# A nanobody against the acidic sheet face of Immunity protein 10

The surface that the nanobody covered on Immunity protein 10 from Planctomycetia was a stretch of β-strands bordered by loops and helical segments. It offered a patch of aromatic and aliphatic side chains among many acidic ones. The structures and all effects on binding described here came from structure prediction, and are presumably reasonable estimates rather than measurements.

Target sequence: MRISFRATQSFSESDDEVVSAGVATGDDWDDAGGGYLIFARNADPSLPLEEWEQDGLHFEYKDQLYGDYGLVAACRLGSDRLSVNLSRPIDELAGVEGFDVALSIDDESYENLREGLLRIFQGTRASLTIE

Starting nanobody: QVQLVETGGGLVQAGGSLRLSCAASGNIFNIRYTGWYRQAPGKQRELVAAINNGGSTNYADSVQGRFTISRDNAKNAVYLQMNSLTPEDTAVYFCNAALTWFRIRNGKSPYWGQGTQVTVSS

Predicted starting complex, target first:
Amino acid sequence: MRISFRATQSFSESDDEVVSAGVATGDDWDDAGGGYLIFARNADPSLPLEEWEQDGLHFEYKDQLYGDYGLVAACRLGSDRLSVNLSRPIDELAGVEGFDVALSIDDESYENLREGLLRIFQGTRASLTIE
Amino acid sequence: QVQLVETGGGLVQAGGSLRLSCAASGNIFNIRYTGWYRQAPGKQRELVAAINNGGSTNYADSVQGRFTISRDNAKNAVYLQMNSLTPEDTAVYFCNAALTWFRIRNGKSPYWGQGTQVTVSS
Repeated sequence: MRISFRATQSFSESDDEVVSAGVATGDDWDDAGGGYLIFARNADPSLPLEEWEQDGLHFEYKDQLYGDYGLVAACRLGSDRLSVNLSRPIDELAGVEGFDVALSIDDESYENLREGLLRIFQGTRASLTIE
Repeated sequence: QVQLVETGGGLVQAGGSLRLSCAASGNIFNIRYTGWYRQAPGKQRELVAAINNGGSTNYADSVQGRFTISRDNAKNAVYLQMNSLTPEDTAVYFCNAALTWFRIRNGKSPYWGQGTQVTVSS
């Protein structure tokens, strides 16, 4: 099965420690009925990775405690949608194969999201397709 | 699982100083940001200061120049030095931590301490 929601917010944030980007429903994005996706990686890709960091791409939905590395097989970013296919099941979300997010965000937010995802996915095993 | 423990709260007169400590233990690998929130009676929690593992900081405007956040990586501890305290700083102060800045700045961290009371008398 696939989880679907509409995002009215996106973000792309970086500093010397972490690059992150994501999408979220409105004000109650972490409540029941809300949704968000967060992608993150180390800001310096030359730093050695620990074994649990796998290819360095951290992904979460619902709760950081259910997030992990190595979950994303593919991500597709279109002008009004973002989709994610999982490489393996999330233990806490039995039967979920991926996510389909309708985007209701302005052009500046879209461009920031696109650039953040390009940076995060670079060099990982997961594919990113910009349509 | 991560445990965060705050210490250093108390009663102080206006103009005084306090130093809060937040010690982290457990599975700290997914913590890259640690912050201090505060909540005064009848108010919403607000971000006071945050620091990432590399030492970069953020401060609320109301405390800029008076409060300093710092970290000791060897002790897995984060400190909040609070100077020039006023009664408006009276609140319960909470340590919190997360992997991303997005979670810290929205008050949606997976890990929170129990809080420590700071009371500033006039």

Residues are numbered sequentially along each chain, not by an antibody scheme. In each round, a script applied paired changes to the current lead, the best design up to that point.

## The acidic loop and the hydrophobic patch

Round 1 made G54→R and S56→Y in CDR2, with a large predicted loss. In the starting design, the G54 backbone had hydrogen-bonded to target E17, and S56 to target D16. The variant could not be placed reliably, so its contacts were unknown. Arginine might seem suited to an acidic loop, but this close approach may have left little room for bulk.

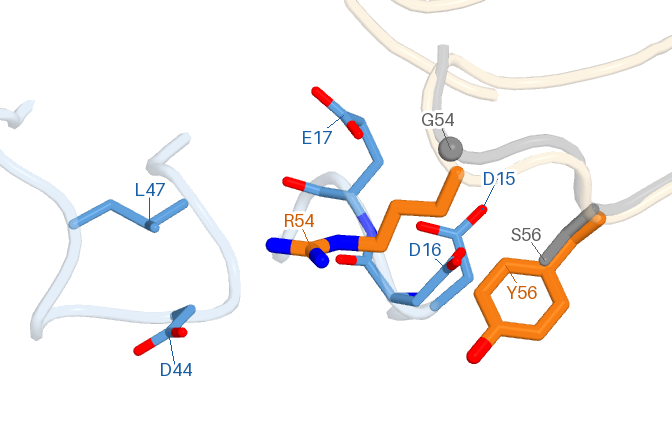
G54→R and S56→Y are overlaid on the earlier pose near target D15, D16 and E17, with old side chains gray, new ones orange and target residues blue. These views use one predicted model apiece and draw its polar contacts as dashes; the description keeps to bonds found in a majority of the models.

Round 2 combined F102→Y and Y111→R in CDR3 and also gave a large predicted loss. Binder F102 had rested against target F11, W29 and I38, its backbone bonded to E13, while Y111 had covered target L65. No dependable pose emerged. Both changes brought polarity to hydrophobic contacts, and either could have been costly.

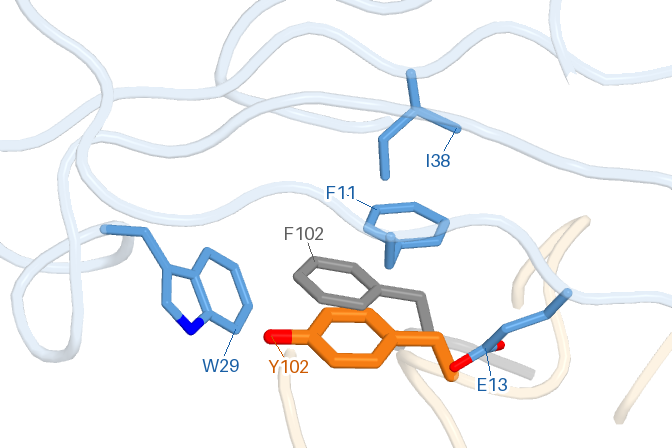
F102→Y is shown with target F11, E13, W29 and I38.

In round 3, S56→K and R103→F produced a predicted loss. K56 only grazed target D15 and D16, without the serine's hydrogen bond. Binder R103 had formed a hydrogen bond to target Y36, a salt bridge with E60 and a contact with Q64; F103 instead lay against W29, Y36, I38 and E60. Elsewhere, binder F102 lost its backbone bond to target E13, and binder R32 and R105 lost some packing. The ring's contacts apparently did not repay these costs.

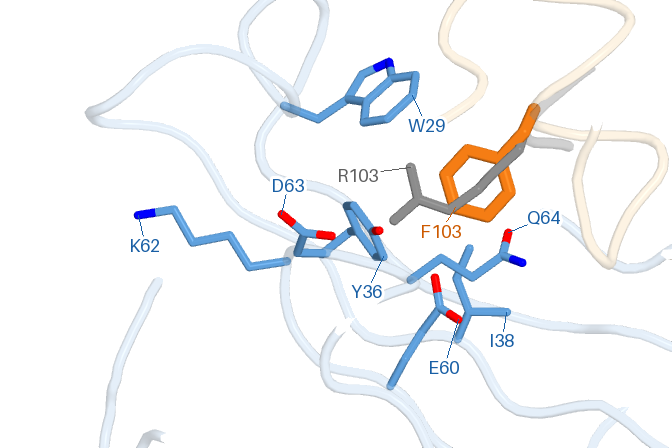
R103→F is shown among target W29, Y36, I38, E60 and Q64.

A large predicted loss followed G54→N and N106→T in round 4. Binder G54 had bonded to target E17, and binder N106 had touched target W29, but the variant's placement was uncertain. Glycine allows backbone shapes that other residues adopt less easily, which could explain why both variants replacing G54 fared badly.

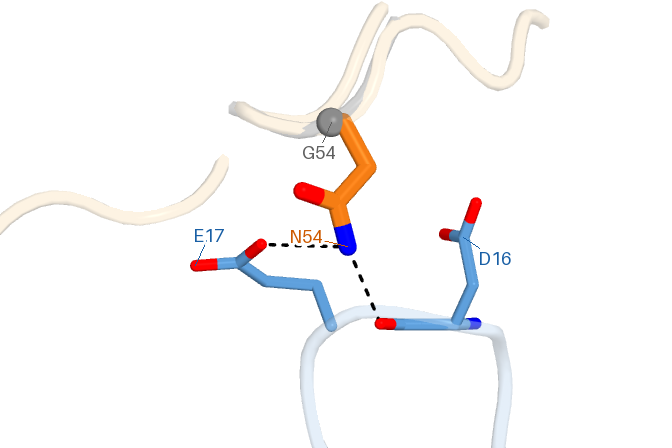
G54→N is shown beside target D16 and E17.

## CDR3 around target W29

Round 5 introduced W101→F and K108→R, at a large predicted loss. Binder W101 had only brushed target E13, whereas K108 had leaned on target W29 and D30 and formed a salt bridge with the latter. Although aromatic character and charge were conserved, the variant had no reliable pose to show what had shifted.

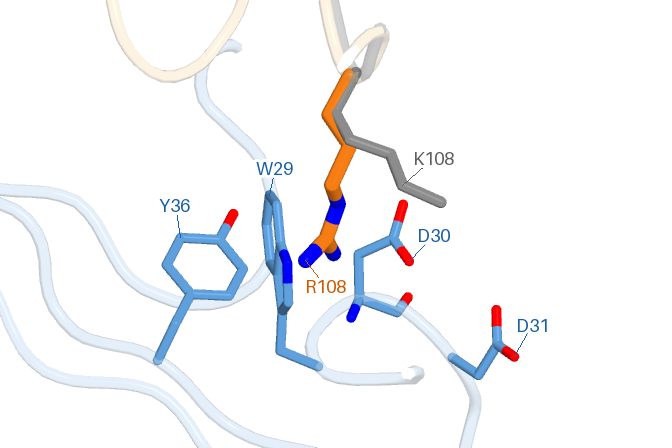
K108→R is overlaid on the earlier pose near target W29, D30, D31 and Y36.

Round 6 paired T100→S with K108→R, and the predicted loss was again large. Binder T100 had made only glancing contact with target S20, I38 and A40, and the new contacts could not be established. The change shared with round 5 cast suspicion on arginine, whose broad tip may fit poorly beside target W29 and D30, though it was never tested alone.

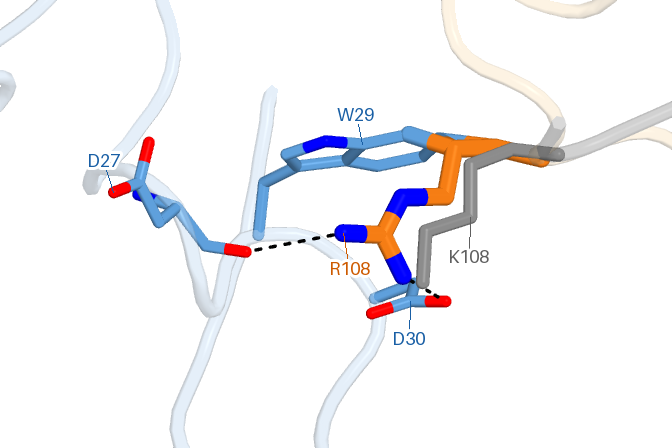
K108→R is shown with target D27, W29 and D30.

Round 7 made R103→I and N106→H, yielding a predicted gain and a new lead. I103 gave up the arginine's polar bonds to target Y36 and E60 and settled against W29, Y36 and I38. H106 kept the asparagine's contact with target W29. The gain came even though binder N30 lost its bond to target Q64, and binder R32 its packing and salt bridge with target E17. A compact hydrophobic residue plausibly suited the patch, and a histidine ring may have complemented the tryptophan, but their contributions could not be separated.

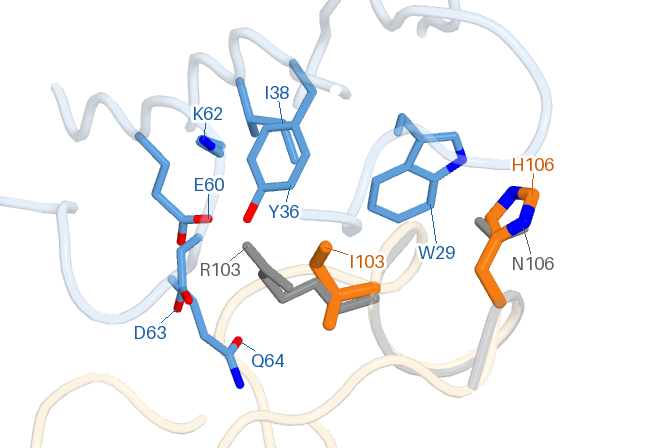
R103→I and N106→H are shown with target W29, Y36, I38 and E60.

## Contacts from target D15 across to Q64

Round 8 applied Y33→F and W101→Y and returned a large predicted loss. F33 still met target D15 and V18 but lacked the hydroxyl that had bonded to D15. Y101, like the tryptophan, scarcely reached target E13. The missing hydrogen bond was the visible explanation, although a structural role for binder W101 remained possible.

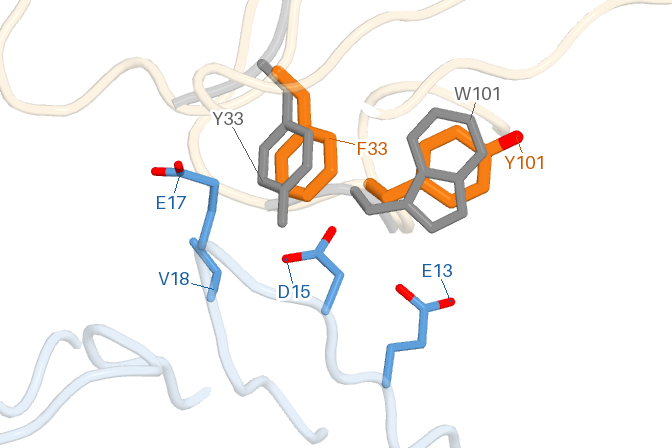
Y33→F and W101→Y are shown near target E13, D15, E17 and V18.

In round 9, N96→T and S109→T brought a predicted gain, and both were carried forward. The original residues had skimmed target Q64, and neither threonine held a steady contact. Binder N30 regained its backbone bond to Q64, while I103 lost its packing against target W29, and K108 against target D30. The edited sites did not explain the result directly; a small adjustment of CDR3 may have been involved.

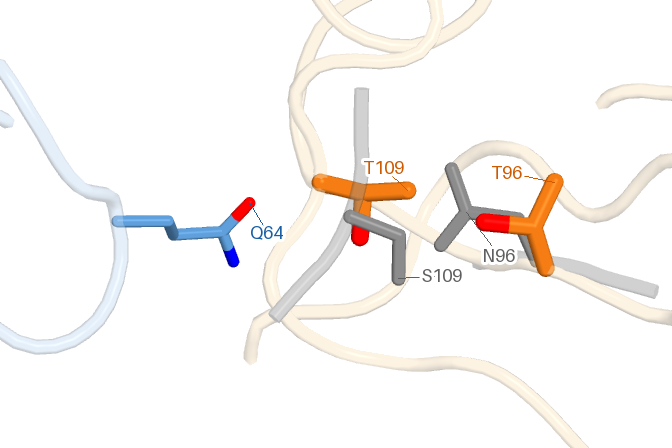
N96→T and S109→T are shown relative to target Q64.

Round 10, with I103→F and R105→E, ended in a large predicted loss. In the current lead, I103 had contacted target Y36 and I38, and R105 had formed a salt bridge with target E13. The variant found no trustworthy pose. Reversing the charge probably created repulsion with E13, and phenylalanine at 103 had now appeared in two unfavorable variants.

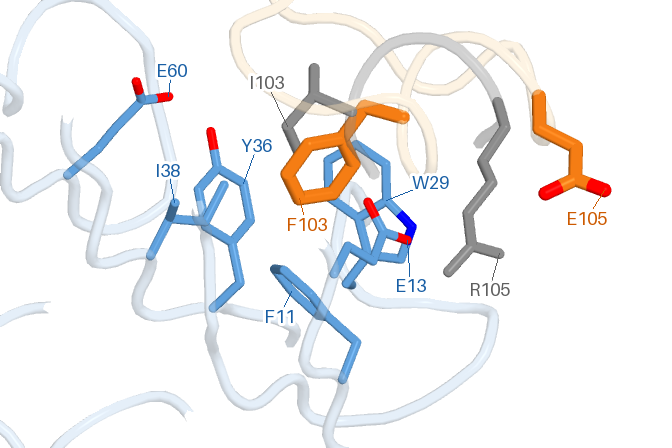
I103→F and R105→E are shown with target E13, W29, Y36 and I38.

## The CDR1 and CDR2 flank

Round 11 tried R32→W and I103→H, for a large predicted loss. Binder R32 had touched target V18, hydrogen-bonded to N42 and paired with E53, while I103 had lain against target Y36 and I38. Without a reliable pose the cause could only be inferred: tryptophan could not replace the salt bridge, and histidine made a hydrophobic contact more polar.

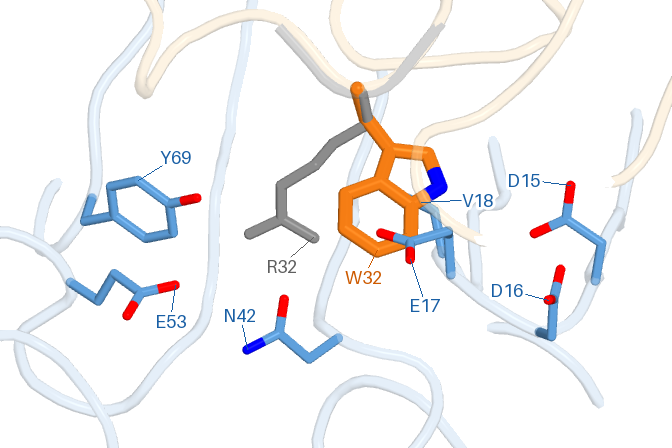
R32→W is overlaid on the earlier pose near target E17, V18, N42 and E53.

The changes F29→S and N52→T in round 12 led to a large predicted loss. S29 still touched target W52, as the phenylalanine had. T52 stayed against target E17 but lost the asparagine's hydrogen bonds to D15 and D16. Binder N53 also parted from target E17, and F102 from target I38. The shorter, branched threonine probably could not reproduce the amide's bonding to the acidic loop.

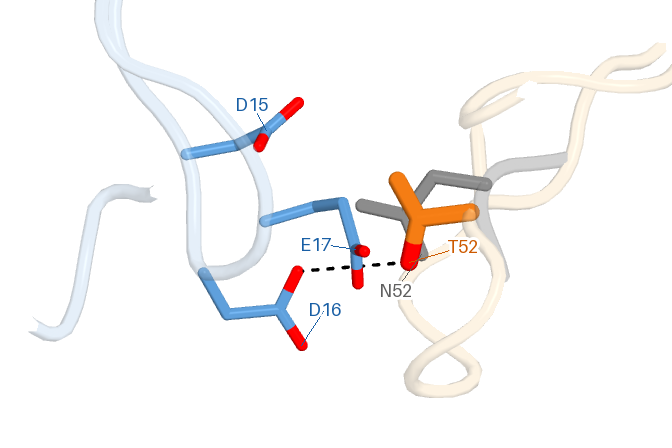
N52→T is shown beside target D15, D16 and E17.

Round 13 made S56→T and A98→N, and a large predicted loss resulted. Binder S56 had bonded to target D16, and A98 had lightly touched target Q64. Both replacements added bulk, possibly where space was tight, but the variant's position was too uncertain to confirm this.

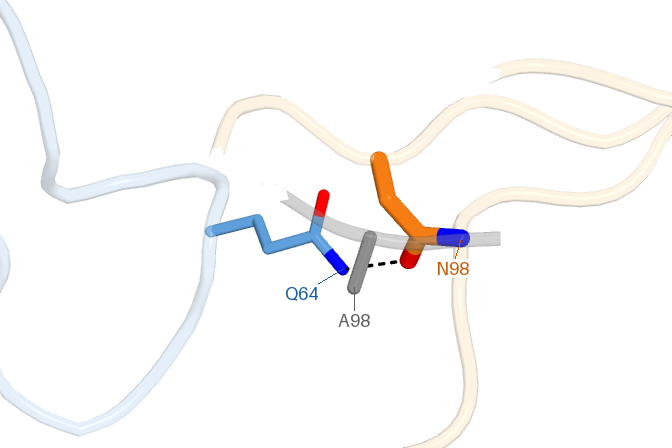
A98→N is shown near target Q64.

Round 14 combined F29→D with the reversion T109→S, giving a predicted gain that made it the current lead. D29 preserved the contact with target W52, and residue 109 had no persistent target contact in either form. These contacts did not explain the gain. The aromatic ring at 29 appeared dispensable, however, which pointed toward N52→T as the likelier problem in round 12.

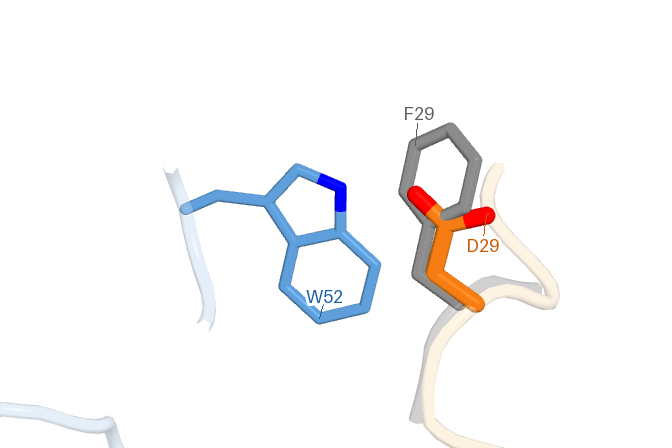
F29→D is shown against target W52.

## CDR3 over the strands

In round 15, T100→Y and K108→Y caused a large predicted loss. Where threonine had hardly reached the strands, Y100 pressed against target V18, I38, A40 and H58 and hydrogen-bonded to H58. Y108 met target W29 and Y36 and bonded to the G26 backbone, but the salt bridge with D30 was gone. Binder R32, L99 and F102 gained contacts, whereas D29, N30 and Y33 lost theirs with target W52, Y69 and V18, respectively. The added bulk may have displaced CDR1, and the new contacts did not make a better design.

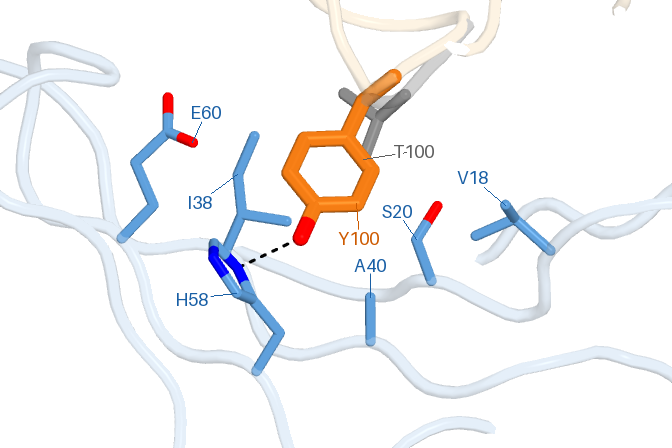
T100→Y is shown with target V18, S20, I38, A40 and H58.

Round 16 introduced F102→R and R105→K, with a large predicted loss. R102 stayed against target F11 and W29 and formed a salt bridge with E13, but lacked the phenylalanine's I38 contact and backbone bond. K105 lost the arginine's salt bridge with E13, and binder N30 its bond to target Y69. Moving the charge pairing to position 102 seemingly did not compensate for removing a ring from the hydrophobic patch.

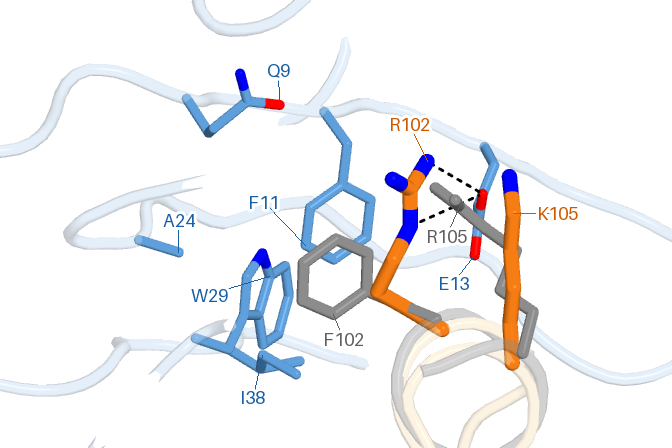
F102→R and R105→K are shown with target F11, E13, W29 and I38.

## The interface as a whole

The best design was that of round 14. It carried F29→D, N96→T, R103→I and N106→H, and represented a large predicted gain over the start.

Final nanobody: QVQLVETGGGLVQAGGSLRLSCAASGNIDNIRYTGWYRQAPGKQRELVAAINNGGSTNYADSVQGRFTISRDNAKNAVYLQMNSLTPEDTAVYFCTAALTWFIIRHGKSPYWGQGTQVTVSS

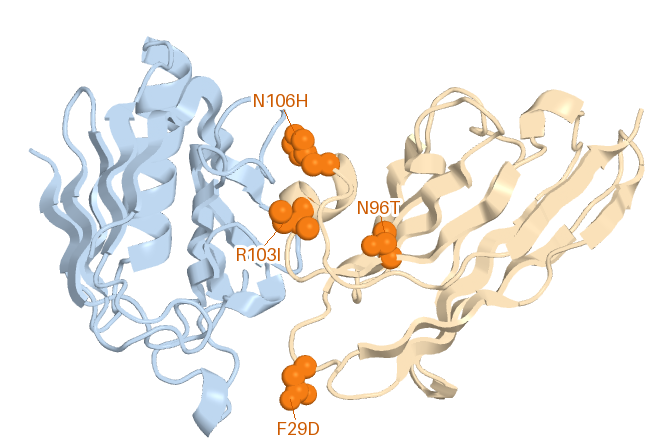
The whole final complex is shown with the target pale blue, the binder pale orange and the side chains that differ from the start as orange spheres.

The predictions favored a binder with a hydrophobic CDR3 center and closely fitted polar surroundings, although paired changes left each preference an inference. At the center, they favored phenylalanine at 102 against target F11, W29 and I38, isoleucine at 103 against Y36 and I38, and histidine at 106 beside W29. Around it, binder R32, R105 and K108 paired with target E53, E13 and D30, respectively. The acidic loop was best served by hydrogen bonds from binder Y33 and N52, with small residues at 54 and 56, while position 29 accepted aspartate.

The predictions disfavored extra bulk in CDR2, polar replacements at 102 and removal of those salt bridges. Even exchanges between lysine and arginine at 105 and 108 accompanied large predicted losses, suggesting that on this acidic target the placement of a positive charge mattered as much as its presence.